Biochemist: The target is a heavy-metal-associated domain-containing protein from Clostridia, possibly just one domain of it: MSRRYHVYSLSDPSKAQRIVGEIGKMDGVKKVDISEDLREMDIDADSAEFSAVMDRVVNICNKVSYGCEVKYKFS

The starting binder is a nanobody: EVQLLESGGGLVQPGGSLRLSCAASGRTARNLDTGWFRQAPGKGREFVATIYWGNGNTYYGDSVKGRFTISRDNSKNTAYLQMNSLRAEDTAVYYCAAPFVTADDVDDPEEYDYWGQGTQVTVSS

Folding the sequences together gives this model.
């Protein structure tokens, strides 16, 4: 399952690379990407585990870039 | 949420052995790097050992190298600290910990985000 998120309070490309690297290490994550403008994140992960994956994604984002948030992009 | 629970502490004679366990539970308790720290009364937290989930690399504090071995069983989401040749100075509360992201400085407690409540190890004759 692939879902897209709005990314807030992320302005450093090197922190974005770190976030992608840490999320990609997680079991159940097939692909993760942050757009060049640092405003969107795309995550492909096992559908059964997607909610649990996102709980850890929130912690990773805030740890690497204080205040960084992700919110589901509807439609 | 991830929760860490230490077990296996107790009273042991000098030269004896103990094995500590750190069981991780919660929806995302898999794939965690795991560290062990200890704190004796009146002292700060001292780094003991860390094992990285991905590559399995292990790191040890100088005071425990050659005596302690960290390992893990990924099927149980559990890390172990085998403590051999125990000494009086090993007496402390032992904490397991895990970071949100891979620690750059494995011996810095600030790099770790999940913490257990601790288990007492007492080495006394």
């Amino acid at each position: 399952m692939s879902r897209r998120y709005h990314v807030y309070s992320l302005s450093d490309p090197s922190k974005a690379q770190r976030i992608v690297g840490e999320i990609g290490k997680m079991d159940g994550v097939k692909k993760v990407d942050i757009s060049e403008d640092l405003r969107e994140m795309d995550i492909d992960a096992d559908s059964a585990e997607f909610s649990a994956v996102m709980d850890r994604v929130v912690n990773i984002c805030n740890k690497v870039s204080y205040g960084c948030e992700v919110k589901y992009k509807f439609s | 949420e991830v929760q860490l629970l230490e077990s296996g502490g107790g009273l042991v004679q000098p030269g004896g052995s103990l094995r500590l366990s750190c069981a991780a539970s919660g929806r995302t308790a898999r794939n965690l790097d795991t560290g062990w720290f200890r704190q004796a009364p009146g002292k700060g937290r001292e780094f003991v050992a860390t094992i990285y989930w991905g590559n399995g690399n292990t790191y040890y504090g100088d005071s425990v190298k050659g005596r302690f071995t960290i390992s893990r069983d990924n099927s149980k989401n559990t890390a172990y600290l085998q403590m051999n040749s125990l000494r009086a100075e090993d007496t402390a509360v032992y904490y397991c910990a895990a970071p949100f992201v891979t620690a750059d400085d494995v011996d810095d407690p600030e790099e770790y985000d999940y913490w257990g409540q601790g288990t007492q190890v007492t080495v006394s004759s």

Where do they meet?

Structural biologist: On a mostly helical, highly charged surface of the target. It takes in R18, E22 and K25, the loop residues M26 and D27, and a helical stretch from E49 to V64. The nanobody reaches it with CDR1 and CDR3, and I number each chain sequentially, without an antibody scheme. All structures and binding changes here come from computer prediction, not measurement. Each round mutates the baseline, meaning the best design so far.

Biochemist: The first round is R30K, in CDR1. Should it bind worse than the starting design?

Structural biologist: No, it is predicted to bind about the same. The binder's R30 forms salt bridges with the target's D27 and E49, and a backbone hydrogen bond with R56. Lysine keeps the E49 and R56 interactions but loses D27. A long, positive side chain seems adequate here even without that bridge. The baseline keeps arginine.

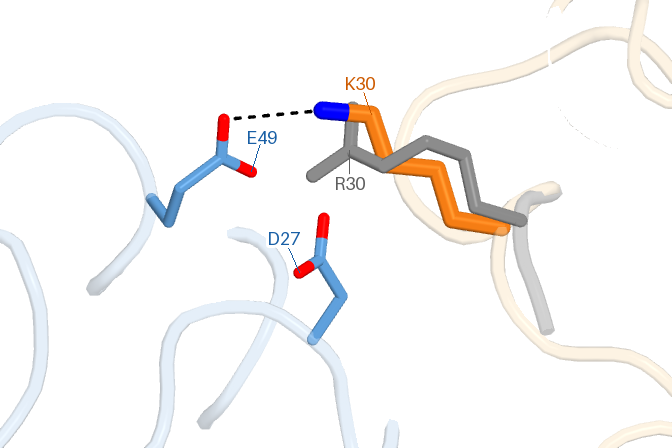
R30K beside the target's D27 and E49, with the old side chain in gray, the new one in orange and target residues in blue. Only one of the repeated predictions is pictured each time, with dashes for its possible hydrogen bonds; only those that persist from model to model count as bonds in the text.

Biochemist: Does F100T, in CDR3, reduce affinity for the target?

Structural biologist: No, predicted affinity hardly moves. The phenylalanine rests against the target's N59 and K63, and the much smaller threonine reaches those and I60 too. Elsewhere, the binder's T28 trades contact with target A52 for D55, and its E111 loses a backbone hydrogen bond to K63. The aromatic ring appears dispensable, but removing it gains nothing, so F100 stays.

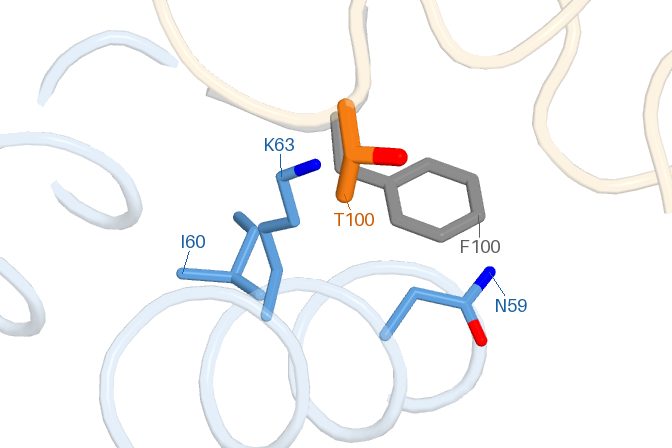
F100T with the target's N59, I60 and K63.

Biochemist: Does D113T, also in CDR3, strengthen binding?

Structural biologist: No, predicted binding gets far weaker. The aspartate lies against the target's K63 and forms a salt bridge with it. With threonine, the model cannot place the binder reliably, so there are no new contacts to read. Threonine is polar but uncharged, which suggests that the lysine needs a negative partner. The mutation is dropped.

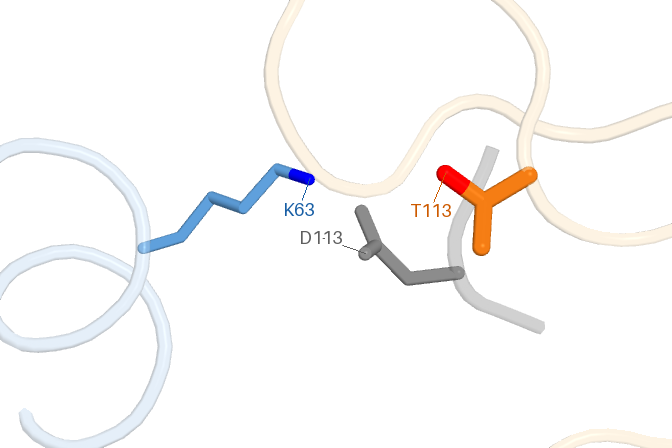
D113T with the target's K63.

Biochemist: Should V101A bind worse than the baseline?

Structural biologist: Yes, far worse in the prediction. This CDR3 valine nestles against the target's I60, E22 and K63. Charged residues such as glutamate and lysine have hydrocarbon stems, which can form a greasy patch together with an isoleucine. Alanine is probably too small to cover it, though the variant gives no dependable complex to check. We keep valine.

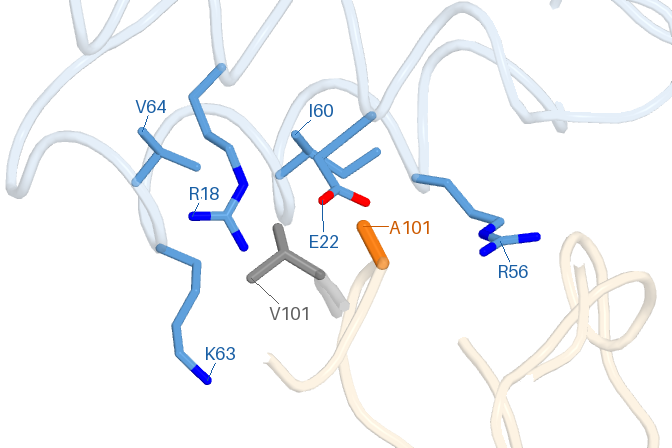
V101A laid onto the earlier design's pose, among the target's R18, E22, R56, I60, K63 and V64.

Biochemist: Does Y114W, at the end of CDR3, reduce affinity?

Structural biologist: No, it raises predicted affinity, and this variant becomes the baseline. Tyrosine only grazes the target's N59, while tryptophan brushes both N59 and R56. The binder's T28 also gains a backbone hydrogen bond to R56, although its E1 comes close to the like-charged target D55. The larger ring may help settle CDR1 against R56, but its own contacts are too light to explain the gain convincingly.

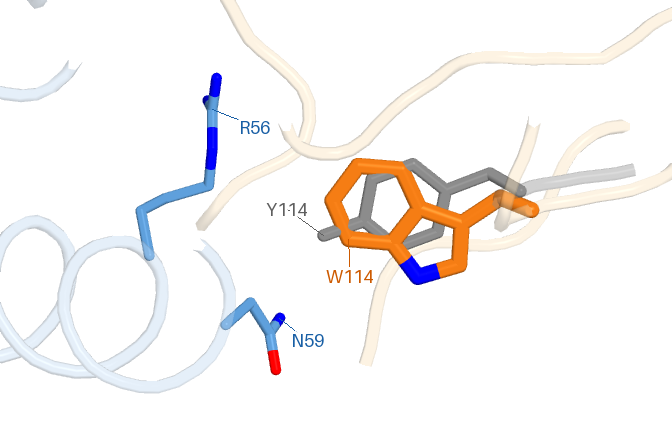
Y114W with the target's R56 and N59.

Biochemist: With W114 in place, does V101I strengthen binding?

Structural biologist: No, computed binding stays about the same. Isoleucine keeps valine's contacts with the target's E22, I60 and K63 and extends to V64. The binder's E1 is no longer close to D55, and its E111 loses the backbone hydrogen bond to K63. Taken with alanine, this suggests that the patch needs a side chain of about valine's size and accepts a little more without rewarding it. V101 remains.

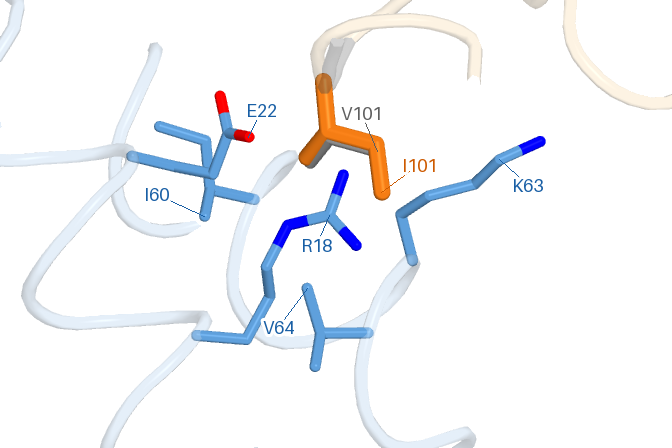
V101I among the target's R18, E22, I60, K63 and V64.

Biochemist: Would N31D, in CDR1, be expected to bind worse than the baseline?

Structural biologist: No, it is expected to bind about as well. Asparagine sits against the target's D27. Aspartate does too, and adds a hydrogen bond to that residue's backbone, but it also brings negative charges together. The bond and the repulsion may offset each other. The binder's E1 again leaves D55, and we stay with N31.

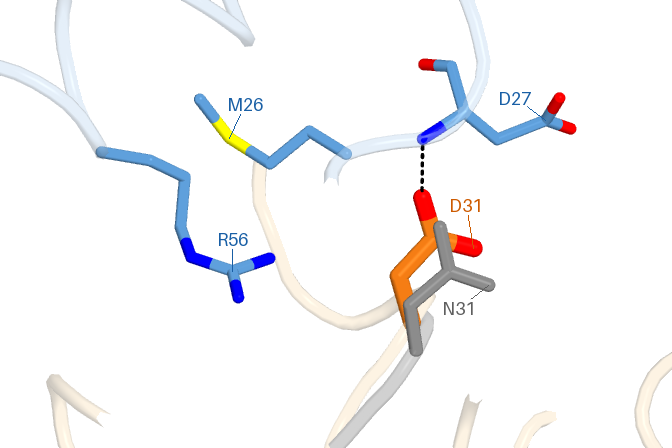
N31D with the target's M26, D27 and R56.

Biochemist: Does R27N, in the binder's CDR1, reduce affinity?

Structural biologist: Yes, the model predicts lower affinity. Arginine forms a salt bridge with the target's D55, and it lies against S51 and hydrogen-bonds to it. The shorter, neutral asparagine only contacts A52.

The neighbours shift as well. The binder's T28 loses its packing against target R56, R30 loses its backbone hydrogen bond there, and E1 leaves D55. In exchange, R30 leans on target D27, N31 bonds to the backbone of K25, and W114 presses closer to R56. Those gains apparently fall short, so I infer that arginine's reach and charge help hold CDR1 in position. It stays.

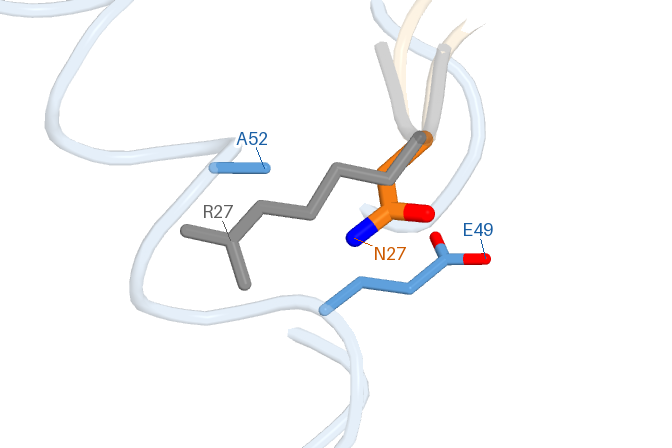
R27N with the target's E49 and A52, the old binder laid onto the new pose.

Biochemist: Does D113A strengthen binding?

Structural biologist: No, binding is predicted to be much weaker, and the mutation is discarded. Alanine cannot make aspartate's salt bridge to the target's K63, and no trustworthy binding arrangement emerges. Since both a small nonpolar residue and threonine fare badly, the missing carboxylate is the likely common cause.

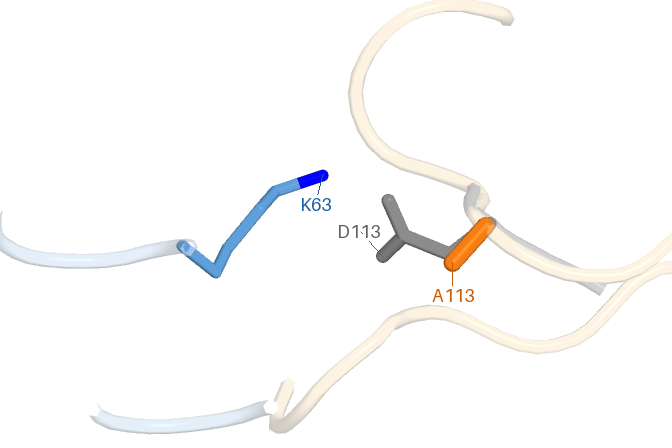
D113A laid onto the earlier design's pose, beside the target's K63.

Biochemist: Should T102N, in CDR3, bind worse than the baseline?

Structural biologist: Yes, it is predicted to bind far worse. Threonine makes backbone hydrogen bonds with the target's R18 and E22, and side-chain hydrogen bonds with E22 and K25. With asparagine, the position of the binder becomes uncertain. An amide can hydrogen-bond too, but it reaches farther than threonine's hydroxyl, and asparagine favors different backbone shapes. This network probably depends on precise geometry, so T102 is retained.

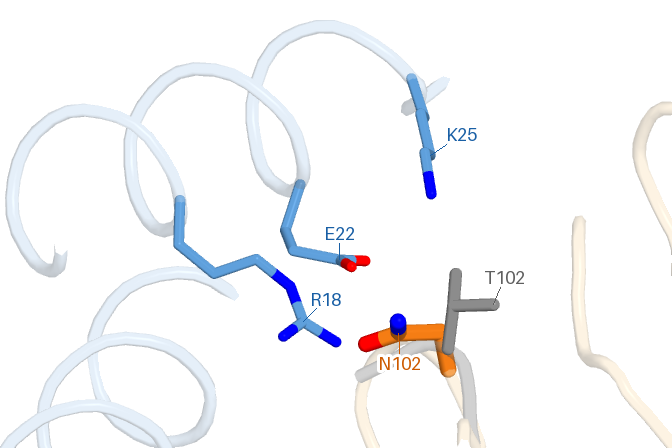
T102N laid onto the earlier design's pose, with the target's R18, E22 and K25.

Biochemist: Does R30Q reduce affinity?

Structural biologist: Yes, predicted affinity falls. Glutamine only skims the target's D27 and R56. It has neither arginine's salt bridges to D27 and E49 nor the backbone hydrogen bond to R56, and the binder's E1 also moves off D55. Lysine was tolerated here and neutral glutamine is not, which points to positive charge as the useful feature beside these acidic residues. R30 stays.

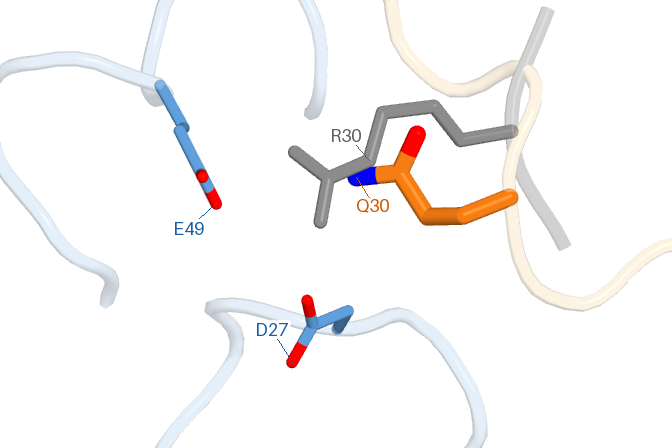
R30Q with the target's D27 and E49.

Biochemist: Does D104W, in CDR3, strengthen binding?

Structural biologist: No, modelled binding gets weaker. Aspartate pairs with the target's R18 in a salt bridge. An aromatic ring can stack on an arginine, but this tryptophan finds no consistent contact with the target at all. The binder's E1 leaves D55 here too, but that happens in neutral and worse variants alike, so the lost salt bridge is the likelier cause. We keep D104.

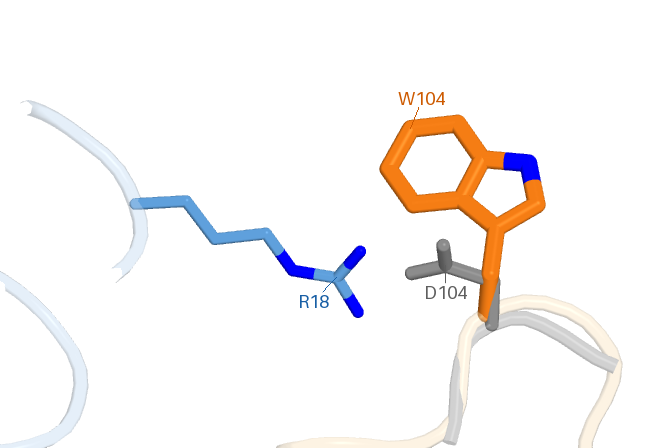
D104W with the target's R18.

Biochemist: Should D113F bind worse than the baseline?

Structural biologist: Yes, it is expected to bind far worse, and it is set aside. In principle, phenylalanine could lie along the target's K63 or face its charge with the ring, yet the model finds no convincing complex. Small, polar and aromatic replacements now share that result. All lack aspartate's negative charge, which strengthens the case for the salt bridge.

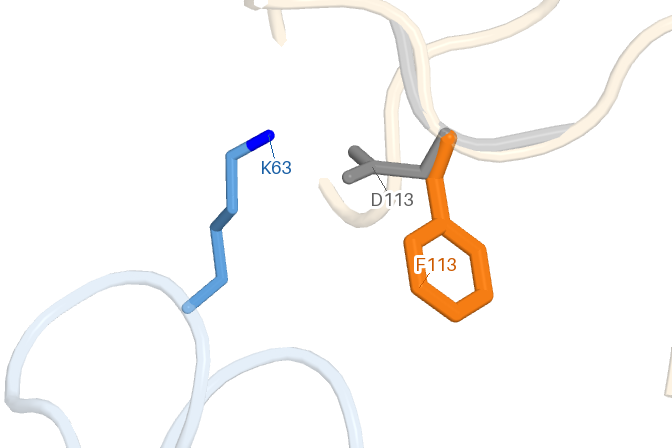
D113F laid onto the earlier design's pose, beside the target's K63.

Biochemist: Does T28D, in CDR1, reduce affinity?

Structural biologist: Yes, predicted affinity drops sharply. Threonine fits against the target's A52 and R56, with a backbone hydrogen bond to R56. You might expect aspartate to pair with that arginine, but the variant cannot be placed with any confidence. The target's D55 is nearby, so repulsion is one possible reason, and the cost of partly burying a charge is another. The baseline is unchanged.

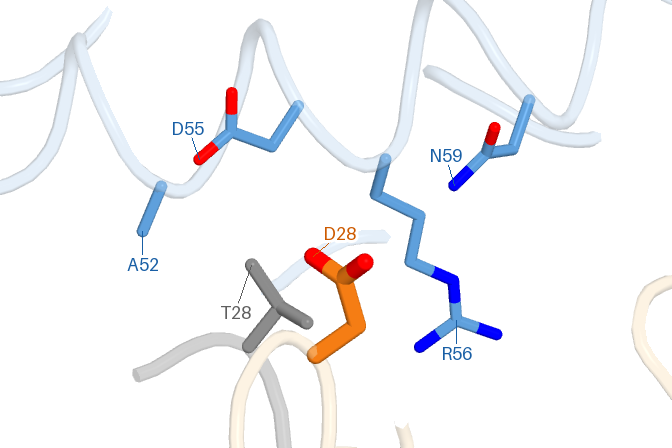
T28D with the target's A52, D55, R56 and N59.

Biochemist: Does T28S strengthen binding?

Structural biologist: Yes, it strengthens predicted binding, and it joins W114 in the baseline. Serine keeps threonine's contacts with the target's A52 and R56, including the backbone hydrogen bond. The differences lie elsewhere. The binder's N31 gains a hydrogen bond to the backbone of target D27, and E1 leaves D55, while R27 loses its hydrogen bond to S51 and E111 its backbone bond to K63. Removing a methyl group while staying neutral may let CDR1 sit more comfortably, but these mixed changes don't establish the reason.

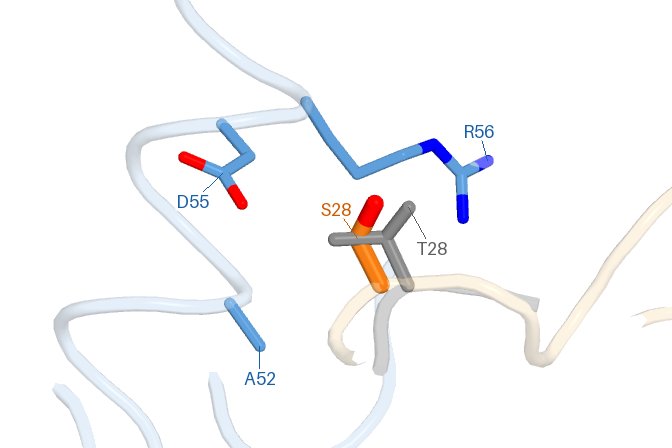
T28S with the target's A52, D55 and R56.

Biochemist: Would W114Y, restoring tyrosine with S28 present, bind worse than the baseline?

Structural biologist: Yes, worse according to the prediction. Tyrosine makes a hydrogen bond to the target's N59, where tryptophan only lightly touches N59 and R56. However, the binder's S28 loses its backbone hydrogen bond to R56, and N31 loses its bond to the backbone of target D27. The bond from position 28 appeared with tryptophan and disappears without it, which supports an indirect role in seating CDR1. W114 stays.

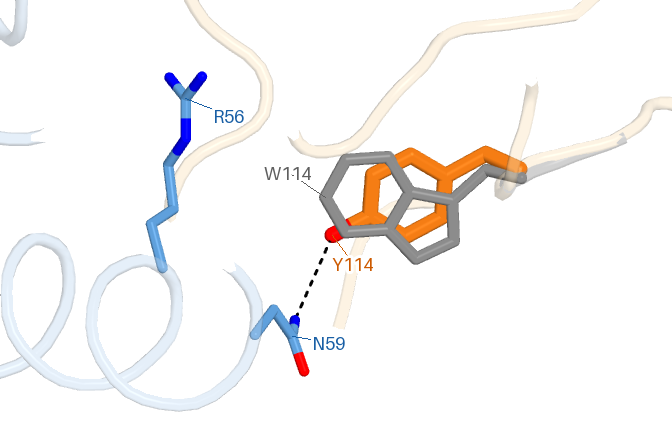
W114Y with the target's R56 and N59.

Biochemist: Which design is best overall?

Structural biologist: The one carrying T28S and Y114W: EVQLLESGGGLVQPGGSLRLSCAASGRSARNLDTGWFRQAPGKGREFVATIYWGNGNTYYGDSVKGRFTISRDNSKNTAYLQMNSLRAEDTAVYYCAAPFVTADDVDDPEEYDWWGQGTQVTVSS

It is predicted to bind far better than the starting design, though the modelled interface is only moderately certain.

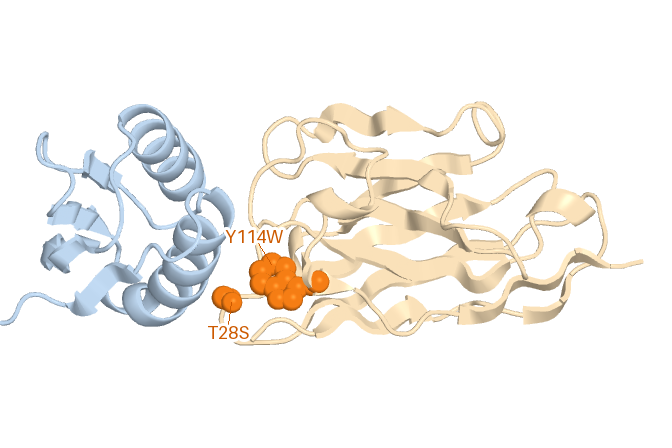
The whole final complex, with the target in pale blue, the binder in pale orange and the side chains that differ from the start as orange spheres.

Biochemist: So what does this target want from a binder?

Structural biologist: The predictions favor matched charges around a small hydrophobic contact. In the binder's CDR3, they favor aspartate at 113 for the target's K63, valine or isoleucine at 101 against I60, and threonine at 102 for the network with R18, E22 and K25. These are the most sensitive positions in that loop. Aspartate at 104 helps by pairing with R18, and tryptophan is preferred to tyrosine at 114.

In CDR1, they favor arginine at 27 for the target's D55, and arginine or lysine at 30 for E49. Position 28 suits a small, neutral residue against A52 and R56, with serine ahead of threonine. There is more freedom at 31 and 100, where aspartate and threonine respectively are tolerated.

The changes they disfavor are removing the charge at 27, 30, 104 or 113, shrinking 101 to alanine, swapping the hydroxyl at 102 for an amide, and putting aspartate at 28.